Client: My target is an acylphosphatase from Bosea, and my binder is a nanobody.

Target sequence: MNLHLIISGRVQGVGYRQWFCERARAAGAAGWVRNRADGTVEAVLSGPTDIIEMLAVDAFEGPPGAGVEDIYRSEADASLLGAPGRSFVIAPSV

Starting nanobody: EVQLVESGGGLVQAGGSLRLFCAASGFIVSDHTTAWLRQAPGKRREWVALITRDSRELYADSVKDRFTISRDNAKNTVSLQMNSLKPEDTAIYFCARFVFDERALWGQGTQVTVSS

Predicted starting complex, target first:
Amino acid sequence: MNLHLIISGRVQGVGYRQWFCERARAAGAAGWVRNRADGTVEAVLSGPTDIIEMLAVDAFEGPPGAGVEDIYRSEADASLLGAPGRSFVIAPSV
Amino acid sequence: EVQLVESGGGLVQAGGSLRLFCAASGFIVSDHTTAWLRQAPGKRREWVALITRDSRELYADSVKDRFTISRDNAKNTVSLQMNSLKPEDTAIYFCARFVFDERALWGQGTQVTVSS
Repeated sequence: MNLHLIISGRVQGVGYRQWFCERARAAGAAGWVRNRADGTVEAVLSGPTDIIEMLAVDAFEGPPGAGVEDIYRSEADASLLGAPGRSFVIAPSV
Repeated sequence: EVQLVESGGGLVQAGGSLRLFCAASGFIVSDHTTAWLRQAPGKRREWVALITRDSRELYADSVKDRFTISRDNAKNTVSLQMNSLKPEDTAIYFCARFVFDERALWGQGTQVTVSS
């Protein structure tokens, strides 16, 4: 499953990217997470469907100090996926 | 109209059991991933359990082996059997549906209170 997430709320400046990256790595997912200039956090997840669904639901928690308001999900296309076989990383902000 | 309605919450003593229900209307519940999440006062919302379209079940570590998620396609419901309840399980429990290109659909929540 290849999933694209836009995470809204108090999600920047609270350690969200590091928190999400640790959860995704522990679950064995591939992909990346980054900040966007509009104040959202963007993530791409690749892996077994049940693991990716769990991570997308877990994303509503966030680290201490976060306040997730909404998560918009869509299918990740090839332009978003990055190099095959890579582990989960924090990507440069845009 | 598309909605989720939770029921079955209440007051229960520690060590007890409770079964929550999530009734779906306006869509077929088995076409989507359904999750239970919970939120205790002053805490962040955390996931509890989910069931996928292909009936795979996942559980948070804190509830594994105590809680069971299931789906009744004939009644268009998802349920959460909660056994060996602890005071730490006290929260408002929400069911949610997730689809592509849409915002998550949430129920109103049902209160579970576990007294020691």

Where is the site?

Consultant: It spans the target's helical face from D50 to E61, the following loop, and the strand from V68 to E75. Numbering is sequential along each chain, without an antibody scheme. All structures and outcomes here come from computation rather than measurement. Each variant's replacements go into the best nanobody so far, the template.

Client: Is the T33Q, T52A, V99I variant predicted to bind more strongly?

Consultant: No, it is predicted to bind far more weakly. In the template, T33 hydrogen-bonds to target E53, T52 rests against target D50, and V99 grazes target R73. The variant cannot be placed reliably. Longer glutamine may spoil that hydrogen bond, but no replacement is isolated.

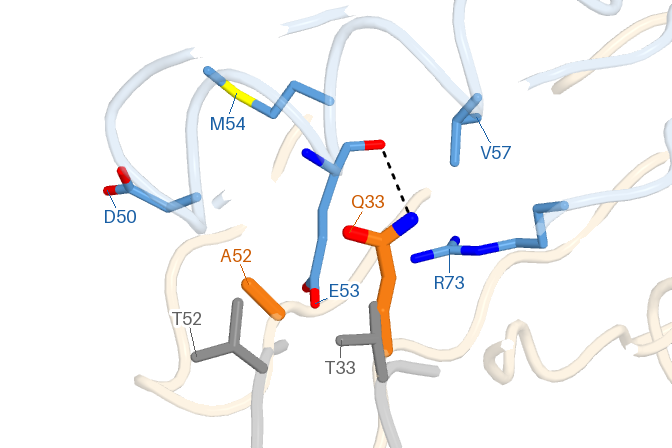
T33Q and T52A, with old side chains gray and new ones orange, near target D50, E53, M54 and V57 in blue. Each close-up shows one of several predicted models, with close polar atoms joined by dashes; the text follows the consensus of the predictions, so the two can differ.

Client: Does F100W with D101V improve complementarity at the interface?

Consultant: No, predicted binding worsens sharply. In the template's CDR3 loop, F100 touches target M1, L3 and R73 through E75, while D101 makes backbone hydrogen bonds with target Y72 and R73. Tryptophan may be too bulky, or valine may disturb the loop; no dependable pose emerges to settle it.

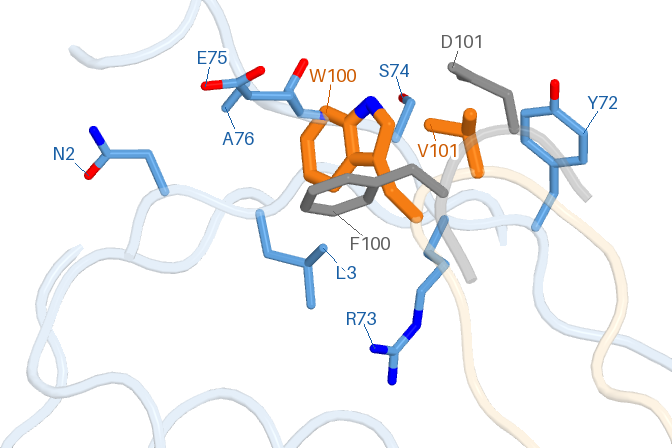
F100W and D101V, overlaid on the template's pose, near target L3 and Y72 through E75.

Client: What do L58I, D101S and R103P do to binding?

Consultant: They are predicted to weaken it greatly, leaving the pose uncertain. Template L58 contacts target D50 and M54, and R103 forms a salt bridge with target D70. Proline removes that charge and restricts the backbone, which could contribute.

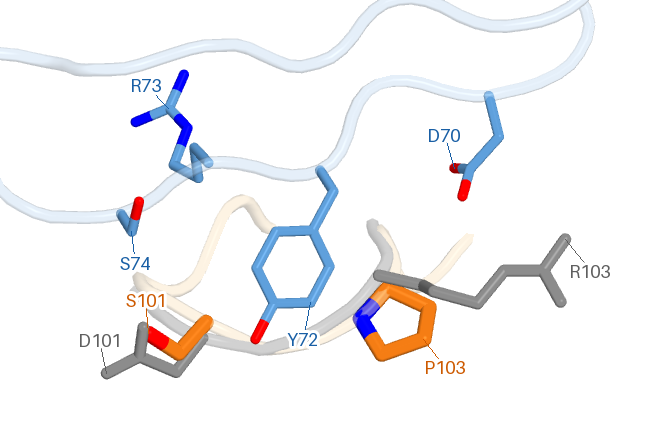
D101S and R103P, overlaid on the template's pose, near target D70, Y72 and R73.

Client: Is the R56F, D101N variant expected to bind more strongly?

Consultant: No, weaker binding is expected. Binder F56 still touches target D50 but loses arginine's salt bridge. Binder N101 keeps the backbone bonds, and L50 gains contact with target V57. The lost bridge is only a tentative explanation.

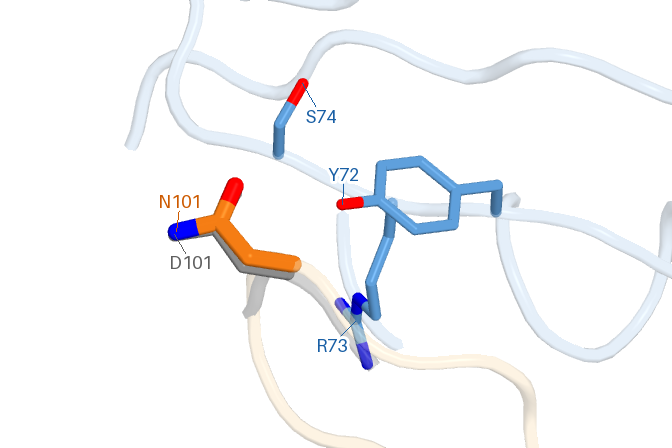
D101N beside target Y72, R73 and S74.

Client: Do L58Q, D101Y and E102Y improve the fit?

Consultant: No, modelled binding is much worse, with no trustworthy placement. Glutamine puts a polar group where leucine meets target M54. Two large rings also enter CDR3, where E102 only skims target Y72 and R73. Either change could be responsible.

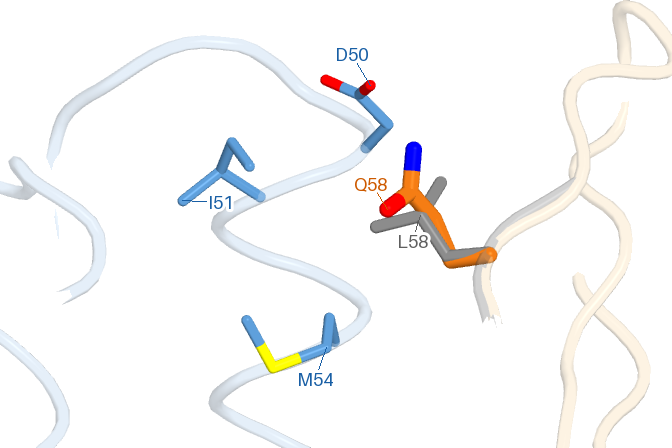
L58Q, overlaid on the template's pose, near target D50, I51 and M54.

Client: What do R56D, D101N and R103H do to binding?

Consultant: Nothing notable; predicted binding holds steady, and the template stays. Binder D56 puts a like charge near target D50, while N101 preserves the backbone bonds. Binder H103 trades the salt bridge with target D70 for a hydrogen bond and adds packing against target Y72. That may offset the repulsion, or both salt bridges may matter little.

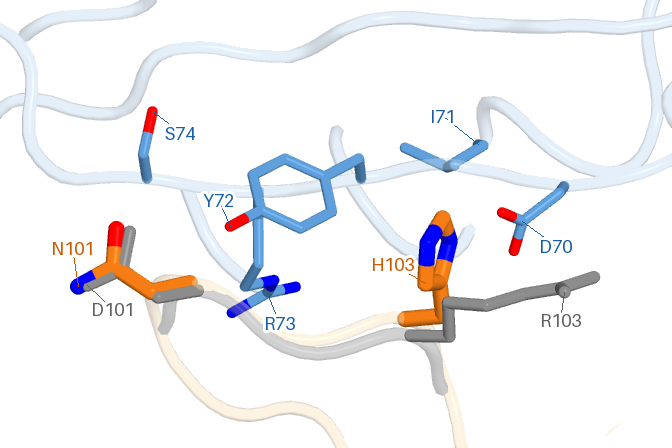
R103H and D101N along target D70 through S74.

Client: Is the V99A, F100L variant predicted to bind more strongly?

Consultant: Yes, stronger binding is predicted, and it becomes the template. Binder A99, like valine, hardly reaches target R73. Binder L100 keeps target R73 and S74 but gives up M1, L3 and E75. Smaller side chains may let the loop settle, though the contacts alone don't explain the gain.

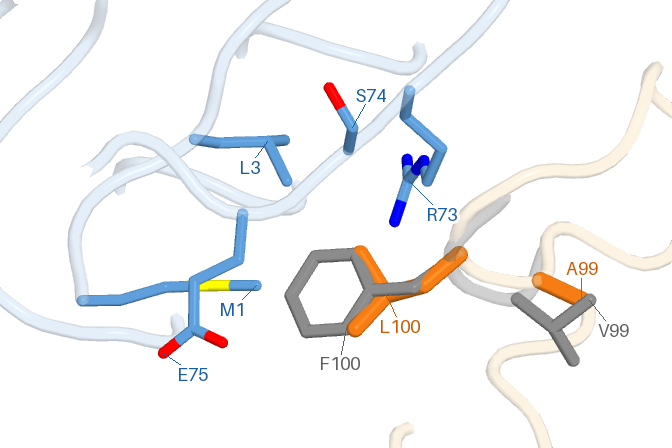
F100L and V99A near target M1, L3, R73, S74 and E75.

Client: Does L50S with L58T improve complementarity?

Consultant: No, computed binding worsens greatly. Template L50 covers target M54 and V57, and L58 meets target D50. Serine only brushes V57, and threonine makes no lasting contact. Binder A35 and W47 also lose target V57 and D58, respectively. Small polar side chains probably leave this hydrophobic patch poorly covered.

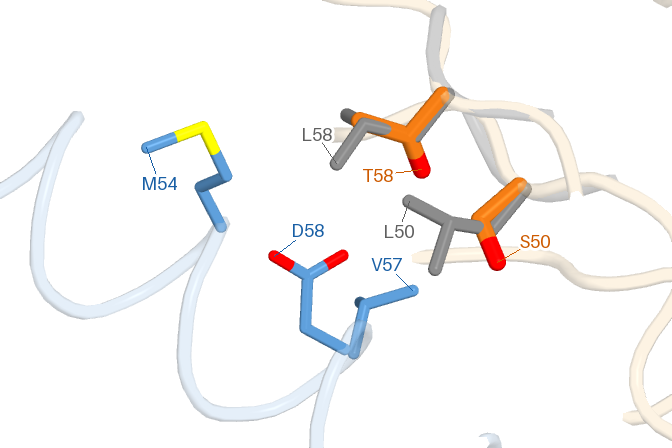
L50S and L58T near target M54, V57 and D58, with the template overlaid on the new pose.

Client: What do T33V and L50Q do to binding?

Consultant: They weaken it severely in the prediction. Valine resembles threonine in shape but lacks its hydroxyl, and the hydrogen bond to target E53 disappears. Binder Q50 scarcely reaches target M54 and V57, and W47 loses target D58, although R44 gains packing with target G62. Both replacements plausibly mismatch their partners' polarity.

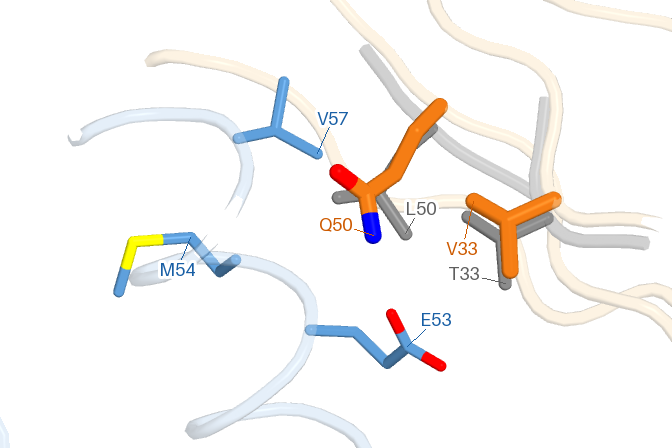
L50Q and T33V near target E53, M54 and V57.

Client: Is the R56Y, L58F, F98P variant predicted to bind more strongly?

Consultant: No, it is predicted to bind far more weakly, in a different pose. Template F98 lies against target V57, F60 and R73, spanning helix and strand. Proline instead meets target M54 and D58, binder F58 moves to target F60, and binder Y56 loses the salt bridge and any steady contact. Removing the spanning ring may permit this shift.

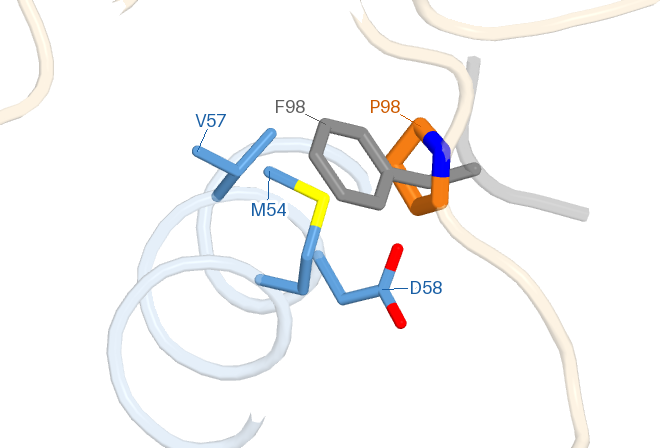
F98P near target M54, V57 and D58, with the template overlaid on the new pose.

Client: Does L58K with F98G improve the fit?

Consultant: No, predicted binding falls steeply, and the pose changes again. Binder K58 contacts target F60 instead of D50, while G98 just grazes target M54 and D58. This fits an anchoring role for binder F98, but both shifted variants also alter position 58.

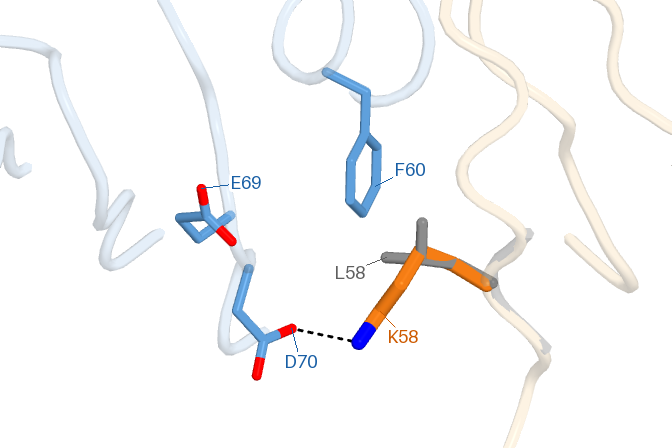
L58K near target F60, E69 and D70, with the template overlaid on the new pose.

Client: What do T52S, F98Y and D101L do to binding?

Consultant: They are expected to weaken it greatly, and no reliable pose emerges. Serine trims binder T52, which touches target E53 in this template, and leucine replaces the strand-pairing D101. Tyrosine adds a hydroxyl that may be hard to bury near target V57 and F60.

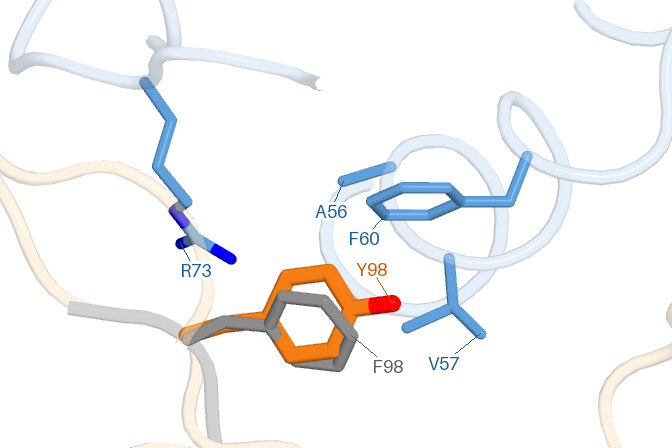
F98Y near target A56, V57, F60 and R73.

Client: Is the A35L, R103Y variant predicted to bind more strongly?

Consultant: No, much weaker binding is predicted, without a convincing placement. Binder A35 already touches target V57, so leucine may not fit. Tyrosine gives up the salt bridge to target D70, but this pair cannot separate the effects.

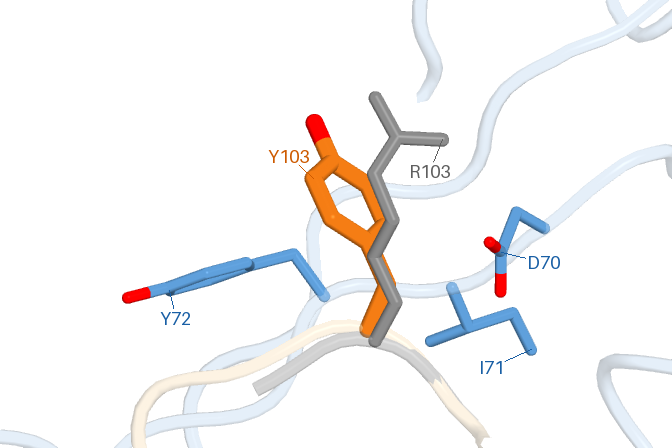
R103Y beside target D70, I71 and Y72.

Client: Does L58G with F98Y improve complementarity?

Consultant: No, modelled binding worsens sharply, and the pose is unresolved. Glycine removes the side chain touching target D50, and tyrosine again adds a hydroxyl near target V57 and F60. Either could be costly.

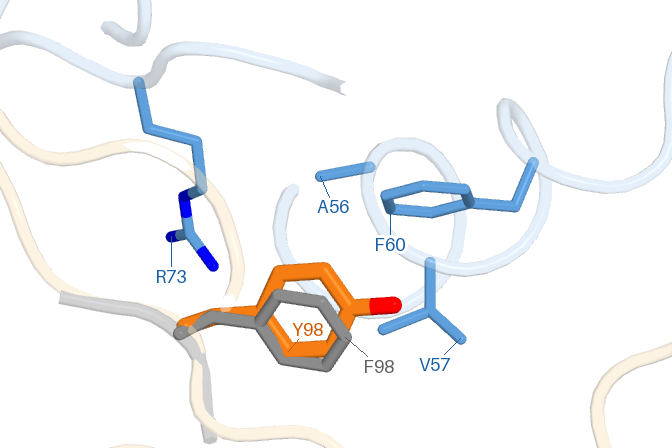
F98Y among target A56, V57, F60 and R73.

Client: What do E102D, R103Y and A104P do to binding?

Consultant: They strengthen predicted binding, and this variant becomes the template. Binder D102 gains a backbone-to-backbone hydrogen bond with target R73. Binder Y103 lies along target D70, I71 and Y72 in place of the salt bridge, and P104 trades a backbone bond to target D70 for packing against target F60. Binder R45 also gains F60, while F98 loses it and L100 loses target R73. The loop may fit the strand better, and the earlier loss with R103Y now points toward A35L.

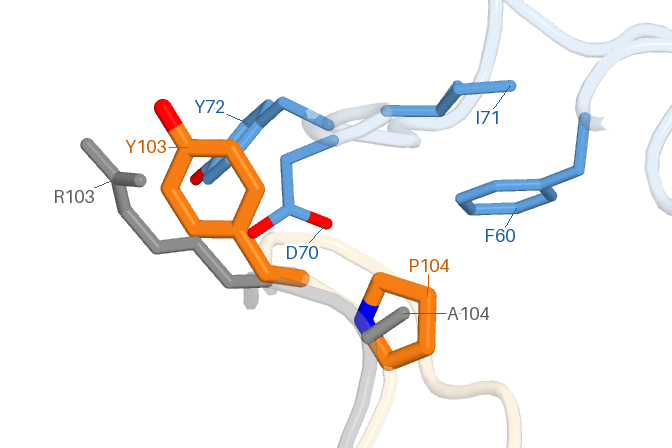
R103Y and A104P near target F60, D70, I71 and Y72.

Client: Is the F98L, L100F variant expected to bind more strongly?

Consultant: No, far weaker binding is expected, with no dependable pose. Template F98 contacts target V57 and R73, and L100 touches target S74. Since the starting nanobody docks with F100, losing the ring at 98 is the likelier cause, though the loop has changed since then.

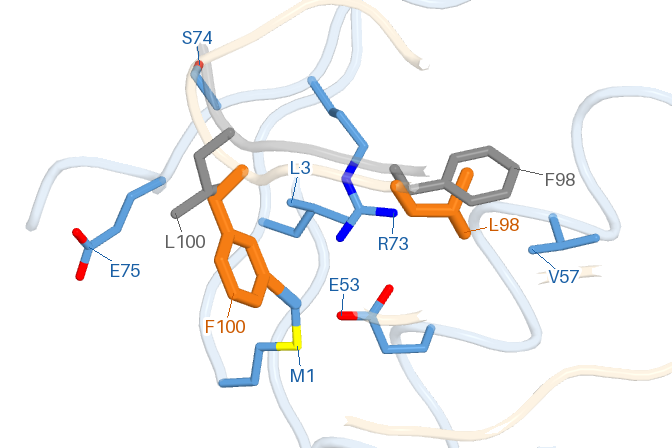
L100F and F98L near target L3, V57, R73 and S74.

Client: Which design is best overall?

Consultant: The one carrying V99A, F100L, E102D, R103Y and A104P. It has a confidently modelled interface and is predicted to bind better than the start.

Final sequence: EVQLVESGGGLVQAGGSLRLFCAASGFIVSDHTTAWLRQAPGKRREWVALITRDSRELYADSVKDRFTISRDNAKNTVSLQMNSLKPEDTAIYFCARFALDDYPLWGQGTQVTVSS

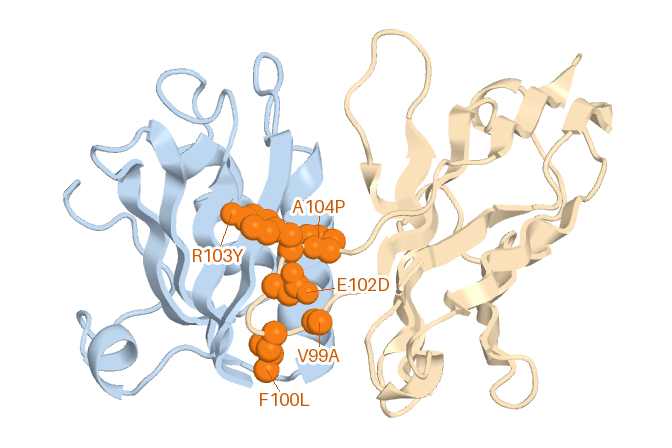
The final complex, with the target pale blue, the binder pale orange and side chains differing from the start as orange spheres.

Client: What does this target want from a binder?

Consultant: The predictions favor hydrophobic cover for target M54 and V57, from binder L37, W47, L50, L58, F98 and a small A35, with T33 hydrogen-bonding to target E53. Binder R44 pairs with target E61 and W106 meets target F60, though neither is varied.

Along the target's strand, they favor backbone hydrogen bonds from binder D101 and D102, modest side chains at 99 and 100, and tyrosine and proline packing at 103 and 104. They disfavor polar replacements at binder 50, bulk at 35, and replacing T33, L58 or F98. Because every variant combines replacements, these preferences remain inferences.